Antibody substitutions against 2-hydroxy-3-oxopropionate reductase

A lone arginine stands among glutamates and leucines on a largely helical patch of 2-hydroxy-3-oxopropionate reductase from Klebsiella pneumoniae. This patch is the site for an antibody Fv, made of a VH and a VL chain. All structures and binding effects described here come from calculation, with none measured in the laboratory.

Target sequence, possibly a single domain of the enzyme: MSTLPKVAVLGLGAMGHAFASNLLKNGFTVAGWNRSPARGEDLQAHGLSLHATPQQAVADAEVIISMLADGEATLEVLAQIAPACQPQAIYCQMGTIGLPETRQAIALLRELQPAMTYIDAPVSGTKAPAEKAVEVARSSAESDAMA

Starting design: VH: EVQLQESGPSLVKPSQTLSLTCSVTGDSITDDVWSWIRKFPGNKLEYMGYIDGPGNTYYHPSLKSRISITRDTSKNQYYLQLNSVTTEDTATYYCARFTMDYWGQGTSVTVSS VL: DIVLTQSPATLSVTPGDSVSLSCRASQSVSILLHWYQQKSHESPRLLIKYAKTLVSGIPSRFSGSGSGTDFTLSINSVETEDFGMYFCQQALRLPYTFGGGTKLEIK

Predicted structure:
Amino acid sequence: MSTLPKVAVLGLGAMGHAFASNLLKNGFTVAGWNRSPARGEDLQAHGLSLHATPQQAVADAEVIISMLADGEATLEVLAQIAPACQPQAIYCQMGTIGLPETRQAIALLRELQPAMTYIDAPVSGTKAPAEKAVEVARSSAESDAMA
Amino acid sequence: EVQLQESGPSLVKPSQTLSLTCSVTGDSITDDVWSWIRKFPGNKLEYMGYIDGPGNTYYHPSLKSRISITRDTSKNQYYLQLNSVTTEDTATYYCARFTMDYWGQGTSVTVSS
Amino acid sequence: DIVLTQSPATLSVTPGDSVSLSCRASQSVSILLHWYQQKSHESPRLLIKYAKTLVSGIPSRFSGSGSGTDFTLSINSVETEDFGMYFCQQALRLPYTFGGGTKLEIK
């Protein structure tokens, strides 16, 4: 049995909160960060490690799920976290951003942490997207075990 | 090797439409985002807008009522149309890849009676 | 719109001098700040991306620093081909904006 990867969830709005909650229910170790620190406090009782900075949230993460409000927020946070990420971590963009912002995010990540994998998996707000976050996280663990 | 080349008229009369072409070689325009930028007399640069692979556009708010960016994927070209020009639209016009690592050589456009 | 203010407007130097050009943003742009050189009758040439990353093929005498609102382009030992205009550009928020430029000219 492979161990589950450590996951960070950036952005704990309605969708990010649901992702973090579902990951915790499925036995993942989850770190979280949100610009408004009160978001996610309720999940601490369920095992969430809530961090004051996004850099702290991603430091031990093997999978990073981004559910930030828009492309500007996504680029700002990605620039902050990329140096703190593990070199081969998987960055999963699940918040909806446009193609130009996606191209910028990929280029920025390549410059700052070229060994990281970028996955573009935007979601609509149904239960299926939360299950997809679990699926992506499990696939990462399976790849590592086979390496 | 990506290369961009602007083409179009160098003189346009006020109230007419400025139409420019950017011809792209070395990459398919459907795989990236493509921009128009202009440089006014006095060295002021203005980002005008973009078109992406699927055909979505962004326009600078000050130009939104007058600008159109389109493409022809079969010719690997994208286009700028700027309606109702005035002398304030006199500038050098550049096409560039969205990341601005590749620019065309620029085309000088004068708006004059 | 994010306003970028470049200073000085003109910098007169002798080849061999070392110089620093300033770009200040009206609000934080993180590291999403690029530097361009433009010589007469040429298109802009990307020198530095993401505040500090030297573009392949650009001489190592060019360097960038800063984050947030304050950015610096440095040229160590100016050469004659370096004279021209220098622009900063923010790439965080549309519309992307450019600074007014610094003209680097021979004293």
């Amino acid at each position: 049995m492979s161990t589950l990867p450590k996951v960070a969830v950036l952005g704990l709005g309605a969708m990010g909160h649901a992702f973090a909650s579902n990951l915790l229910k499925n036995g993942f170790t989850v770190a979280g960060w949100n610009r408004s620190p009160a978001r996610g406090e309720d999940l601490q009782a369920h095992g969430l490690s809530l961090h004051a900075t996004p850099q702290q949230a991603v430091a031990d993460a093997e999978v990073i799920i981004s559910m930030l409000a828009d492309g500007e927020a996504t680029l700002e946070v990605l620039a902050q976290i990329a140096p703190a990420c593990q070199p081969q971590a998987i960055y999963c963009q699940m918040g909806t951003i446009g193609l130009p912002e996606t191209r910028q995010a990929i280029a920025l990540l390549r410059e700052l942490q070229p060994a990281m994998t970028y996955i573009d998996a935007p979601v609509s707000g149904t239960k299926a997207p939360a299950e997809k976050a679990v699926e992506v996280a499990r696939s990462s663990a399976e790849s590592d075990a086979m390496a | 090797e990506v290369q961009l080349q602007e083409s179009g008229p160098s003189l346009v009369k006020p109230s007419q439409t400025l139409s420019l072409t950017c011809s792209v070689t070395g990459d398919s325009i459907t795989d990236d985002v493509w921009s128009w930028i202009r440089k006014f007399p006095g060295n002021k640069l203005e980002y005008m807008g973009y078109i992406d692979g699927p055909g979505n556009t962004y326009y600078h708010p000050s130009l939104k009522s007058r600008i159109s960016i389109t493409r022809d994927t079969s010719k690997n070209q994208y286009y700028l149309q700027l309606n109702s020009v005035t002398t304030e639209d006199t500038a050098t016009y550049y096409c560039a890849r969205f990341t601005m690592d590749y620019w065309g050589q620029g085309t000088s456009v004068t708006v004059s009676s | 719109d994010i306003v970028l203010t470049q200073s000085p407007a003109t910098l007169s130097v002798t080849p061999g001098d070392s110089v620093s050009l300033s770009c200040r943003a009206s609000q934080s742009v993180s590291i999403l700040l690029h530097w361009y050189q433009q010589k007469s009758h040429e298109s802009p040439r990307l020198l530095i991306k993401y505040a500090k990353t030297l573009v392949s093929g650009i001489p190592s005498r060019f360097s960038g620093s800063g984050s947030g609102t304050d950015f610096t382009l440095s040229i160590n030992s100016v050469e004659t081909e370096d004279f021209g205009m220098y622009f900063c550009q923010q790439a965080l928020r549309l519309p992307y904006t450019f600074g007014g430029g610094t003209k680097l000219e021979i004293k």

Numbering runs sequentially along each chain and follows no antibody scheme. In the starting model, VH meets target L99, P100 and the arginine, R103. VL spreads over the helical surface that includes target E72, E76, L108 and E111, and both chains reach target Q104. Each step makes one substitution in the incumbent, the best design so far, and is compared with it.

Step 1. What does VL L92E do in CDR-L3? Prediction: it scores far below the incumbent. The leucine rests against target E72 and E76, whereas the glutamate variant cannot be placed on the target with confidence. A likely explanation is that it trades nonpolar contact for a negative charge beside acidic side chains. Leucine stays.

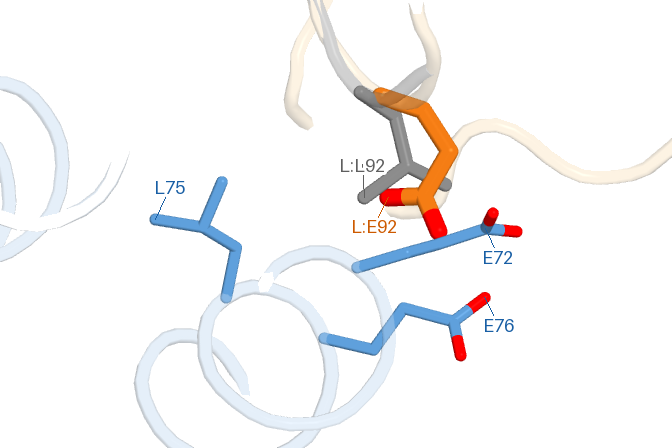
VL L92E laid onto the earlier design's pose, with the old side chain gray, the new one orange, and target E72, L75 and E76 blue. Only one of the repeated predictions is pictured each time, with dashes for its possible hydrogen bonds; the description keeps to bonds found in a majority of the models.

Step 2. How does VL L92Y fare at the same position? Prediction: it is strongly deleterious. The leucine's contacts with target E72 and E76 again give way to an uncertain binding arrangement. Tyrosine is uncharged, so repulsion cannot account for both results, and its long, rigid ring may simply not fit. The starting design remains the incumbent.

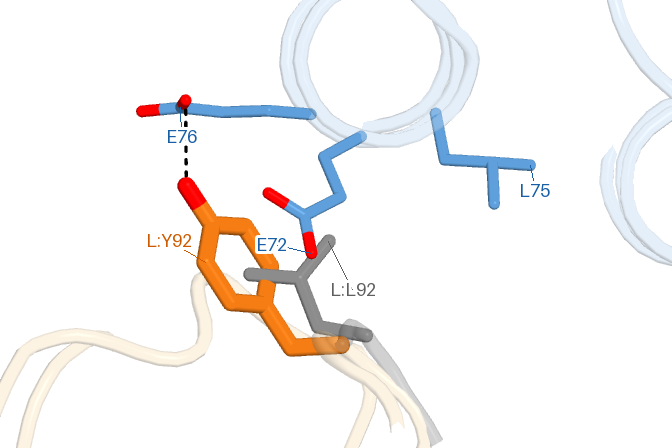
VL L92Y near target E72, L75 and E76.

Step 3. What follows from VH F98L in CDR-H3? Prediction: the change is neutral. Phenylalanine lies against target P100 and Q104, while leucine keeps P100 and touches R103 in place of Q104. A sizeable nonpolar side chain seems able to serve here without being aromatic. With nothing gained, phenylalanine is retained.

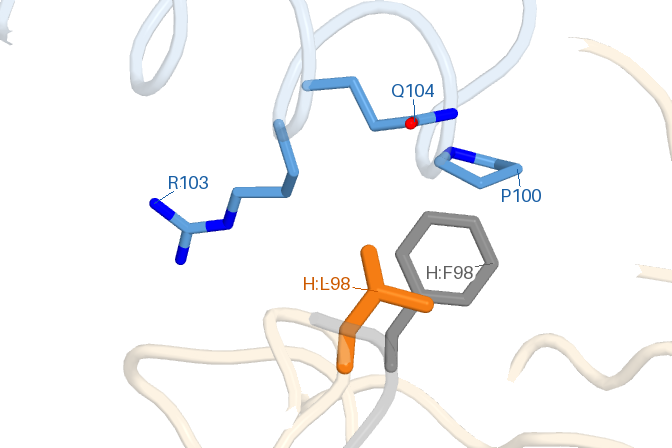
VH F98L with target P100, R103 and Q104.

Step 4. What is the effect of VH Y50F in CDR-H2? Prediction: it diminishes binding. Either ring sits against target P100, and the only chemical difference is the missing hydroxyl. Elsewhere, VL L92 loses contact with target E72. The hydroxyl may help position the loops, but the local contacts do not explain the decline. Tyrosine stays.

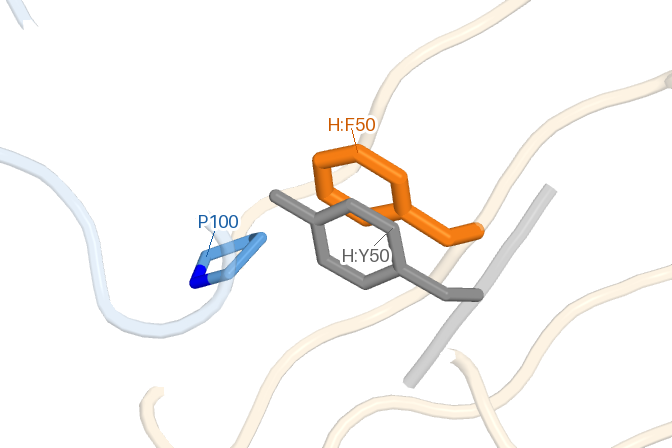
VH Y50F beside target P100.

Step 5. How does VL S28H in CDR-L1 compare? Prediction: it scores level with the incumbent. Serine has no consistent contact with the target, and the longer histidine only grazes target E76. Meanwhile VL L92 loses its own contact with E76, so the changes may offset each other. Histidine is not adopted.

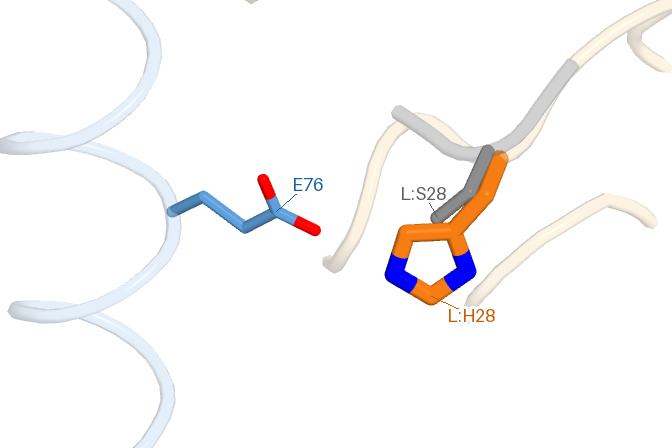
VL S28H near target E76.

Step 6. What happens with VH D32E in CDR-H1? Prediction: binding is essentially unchanged. Aspartate forms a salt bridge with target R103, whereas glutamate, longer by a methylene, only brushes it. That exact pairing therefore seems dispensable, although the retained negative charge may still attract the arginine. Aspartate remains.

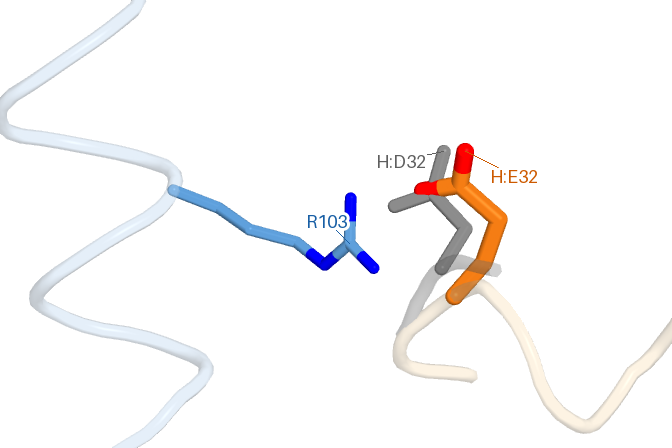
VH D32E beside target R103.

Step 7. What does VL L94Q bring to CDR-L3? Prediction: it boosts binding. Leucine makes only glancing contact with target E101, while the glutamine residue forms a backbone hydrogen bond with target E72. Next door, VL R93 gains a salt bridge with target E76, although VL L92 loses contact with E72. The polar residue may let the loop settle more favorably against this acidic stretch. The variant becomes the incumbent.

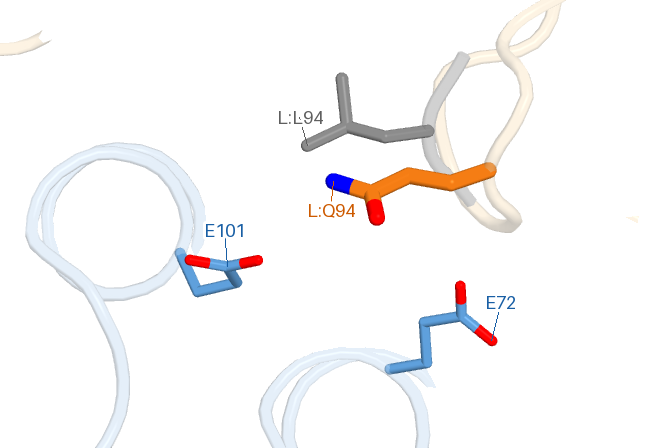
VL L94Q with target E72 and E101.

Step 8. What comes of VH D52Y in CDR-H2? Prediction: it stabilizes the complex. In the incumbent, the aspartate hardly reaches target L99. Tyrosine lies against both L99 and P100 of the target. These nonpolar residues offer a carboxylate little, and a broad ring probably covers them better. VH Y52 joins VL Q94 in the incumbent.

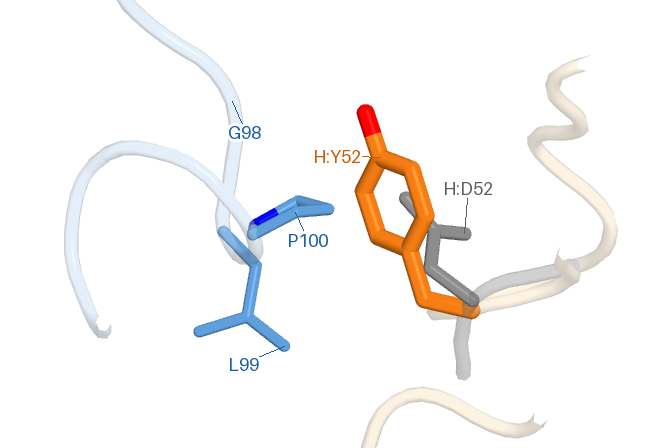
VH D52Y with target G98, L99 and P100.

Step 9. Where does VH F98T leave the design? Prediction: it greatly destabilizes the complex. Phenylalanine's contacts with target P100 and Q104 vanish, and threonine makes no lasting replacement. VL L32 shifts from target L108 to L75, VL Y50 loses target A107, and VL Q94 gains a hydrogen bond to target E101. Since leucine is tolerated in step 3, threonine is probably too short or too polar to fill this central space. Phenylalanine is kept.

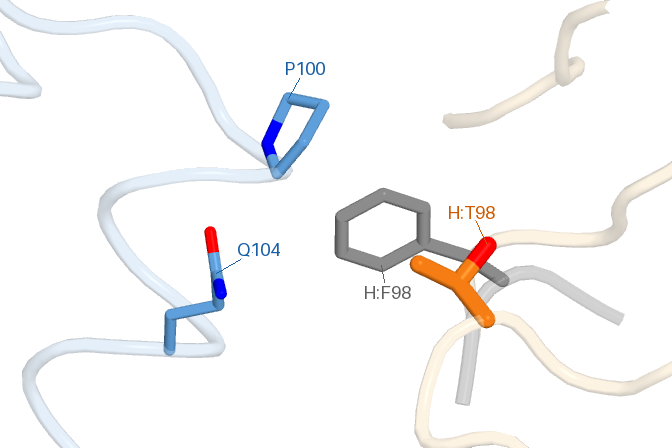
VH F98T with target P100 and Q104.

Step 10. What does VL L92D do in the current CDR-L3? Prediction: it sharply diminishes binding. The leucine now nestles against target L75 and E76, but with aspartate the model finds no reliable way to seat the antibody. Taken with the glutamate and tyrosine results, this suggests a need for both leucine's shape and its nonpolar character. The incumbent stands.

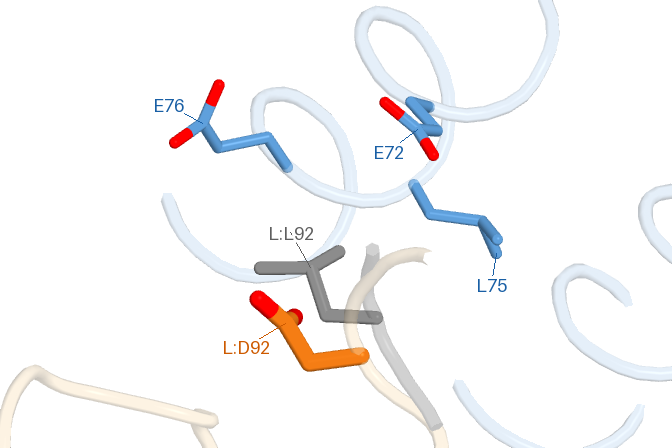
VL L92D near target E72, L75 and E76.

Step 11. How does VL Y96D in CDR-L3 turn out? Prediction: it is deleterious. Tyrosine forms a hydrogen bond with target Q104, while aspartate holds no persistent contact with the target. Aspartate can accept hydrogen bonds, but it is probably too short to span this gap, and it also gives up the ring's bulk. Tyrosine is retained.

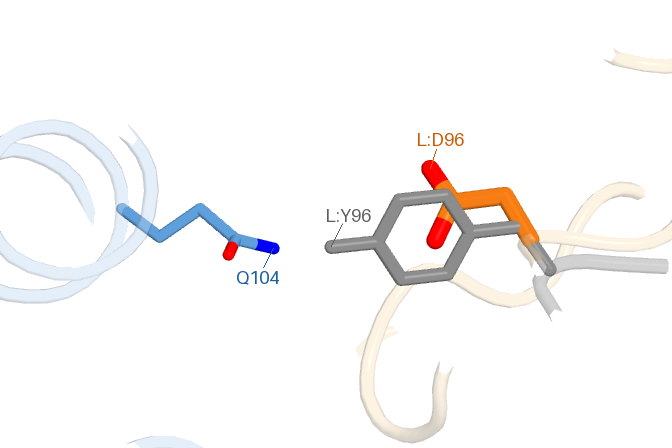
VL Y96D with target Q104.

Step 12. What is the result of VL R93L in CDR-L3? Prediction: it scores below the incumbent. Arginine rests against target E72 and forms salt bridges with both E72 and E76. Leucine preserves the close contact with E72 but has no charge to pair with either glutamate, which plausibly accounts for the loss. Arginine stays.

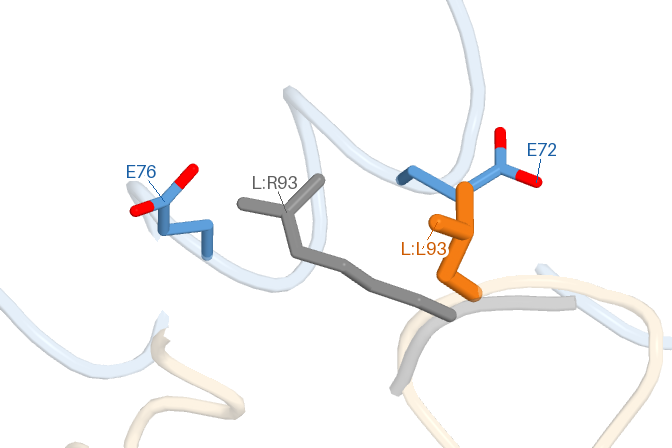
VL R93L with target E72 and E76.

Step 13. What does VL S30F change in CDR-L1? Prediction: it is beneficial. The small serine just skims target A79, whereas phenylalanine spreads across target E76, A79 and Q80. Alanine's short side chain probably leaves room for the ring, and the flanking side chains offer their carbon stems as further surface. VL F30 is carried forward alongside VL Q94 and VH Y52.

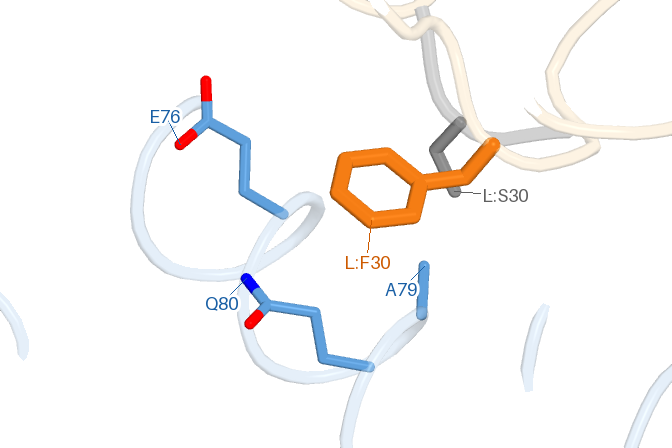
VL S30F with target E76, A79 and Q80.

Step 14. How does the neighboring VL V29I perform? Prediction: it neither boosts nor diminishes binding appreciably. Valine and isoleucine both lack regular contact with the target, so the extra carbon has nothing evident to engage there. VL R93 picks up closer contact with target E72, without an overall benefit. Valine remains.

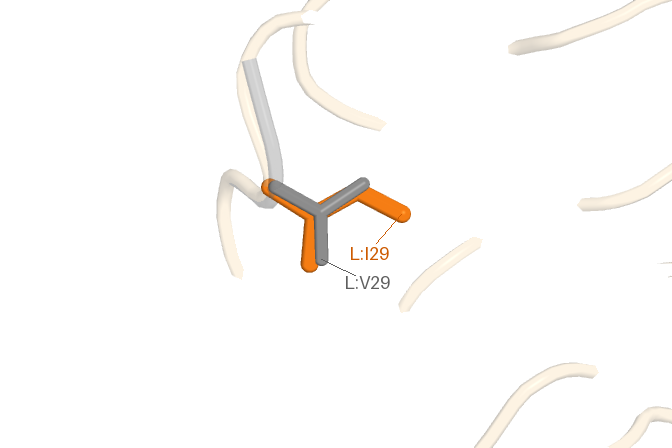
VL V29I, with no target residue close enough to draw.

Step 15. What follows from VH V33E in CDR-H1? Prediction: it strongly destabilizes the complex. Valine sits against target L99 and P100, and the glutamate variant has no dependable modelled placement. Target R103 is nearby, but any attraction to it is probably outweighed by forcing a longer, charged side chain against nonpolar surface. Valine is kept.

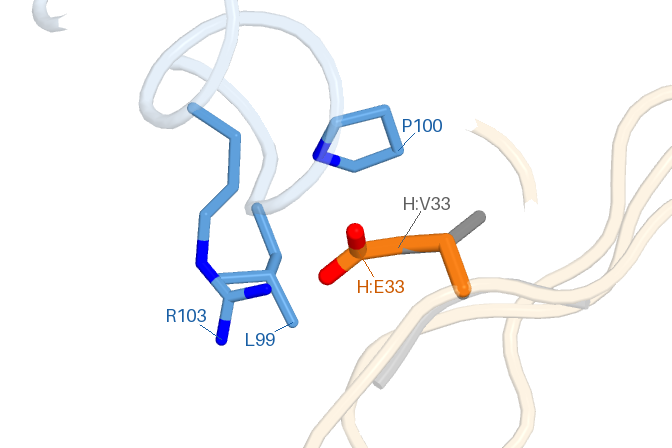
VH V33E laid onto the earlier design's pose, with target L99, P100 and R103.

Step 16. What effect has VH P54L in CDR-H2? Prediction: it is neutral. Neither proline nor leucine keeps in touch with the target. The loop appears to tolerate losing proline's backbone constraint, but added nonpolar bulk seems to achieve little without a surface to meet. Proline stays.

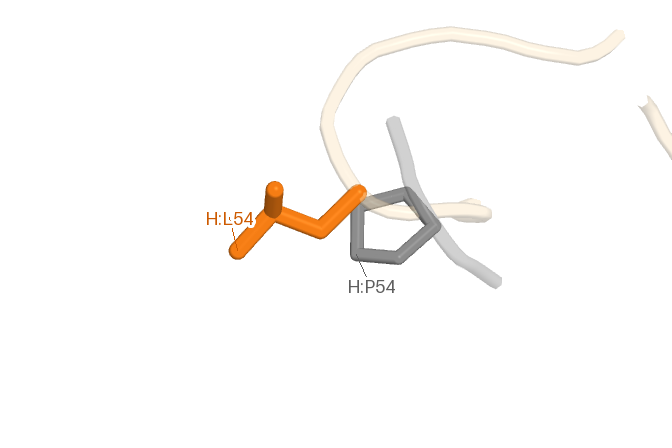
VH P54L, with no target residue near enough to show.

Step 17. How does VH Y52W in CDR-H2 compare? Prediction: it scores about the same as the incumbent. Tyrosine covers target L99 and P100, and tryptophan keeps both while extending to target G98. Either ring seems to cover the useful nonpolar surface, with the glycine adding little. Tyrosine is retained.

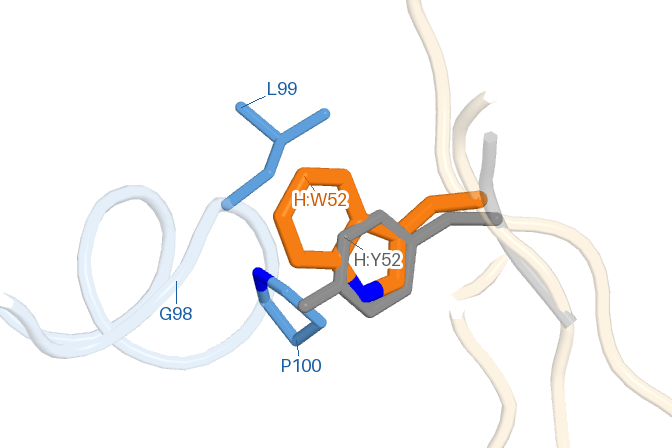
VH Y52W with target G98, L99 and P100.

The best design overall is the one reached in step 13, carrying VH D52Y, VL S30F and VL L94Q. It is predicted to bind far better than the starting design, and its interface is modelled with confidence.

Final design: VH: EVQLQESGPSLVKPSQTLSLTCSVTGDSITDDVWSWIRKFPGNKLEYMGYIYGPGNTYYHPSLKSRISITRDTSKNQYYLQLNSVTTEDTATYYCARFTMDYWGQGTSVTVSS VL: DIVLTQSPATLSVTPGDSVSLSCRASQSVFILLHWYQQKSHESPRLLIKYAKTLVSGIPSRFSGSGSGTDFTLSINSVETEDFGMYFCQQALRQPYTFGGGTKLEIK

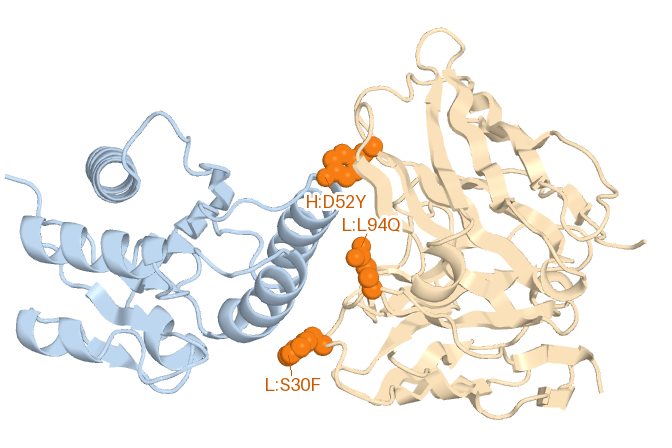
The whole final complex, with the target pale blue, the binder pale orange, and side chains that differ from the start as orange spheres.

Around target L99 and P100, the predictions favor nonpolar cover. This comes from valine at VH 33, an aromatic ring at VH 52, and phenylalanine or leucine at VH 98. At VH 50, tyrosine is preferred to phenylalanine. Target R103 is met by VH D31 and D32, with either acidic residue tolerated at VH 32.

Along the acidic helix bearing target E72 and E76, the predictions favor leucine at VL 92, a positively charged arginine at VL 93 and glutamine at VL 94. A phenylalanine at VL 30 extends the contact over target A79 and Q80. Target Q104 takes hydrogen bonds from VL Y96 and through a backbone contact with VL A91, and the long tyrosine is preferred to aspartate at VL 96. VL I31, L32, Y50 and T53 complete the modelled interface around target L108 and E111, though no step tests them.

The predictions argue most strongly against acidic residues or tyrosine at VL 92, glutamate at VH 33, and a small polar residue such as threonine at VH 98. Extra bulk at VL 28, VL 29 or VH 54 brings no expected gain. What they favor is a side chain that reaches the target and matches the shape and charge of the surface it meets.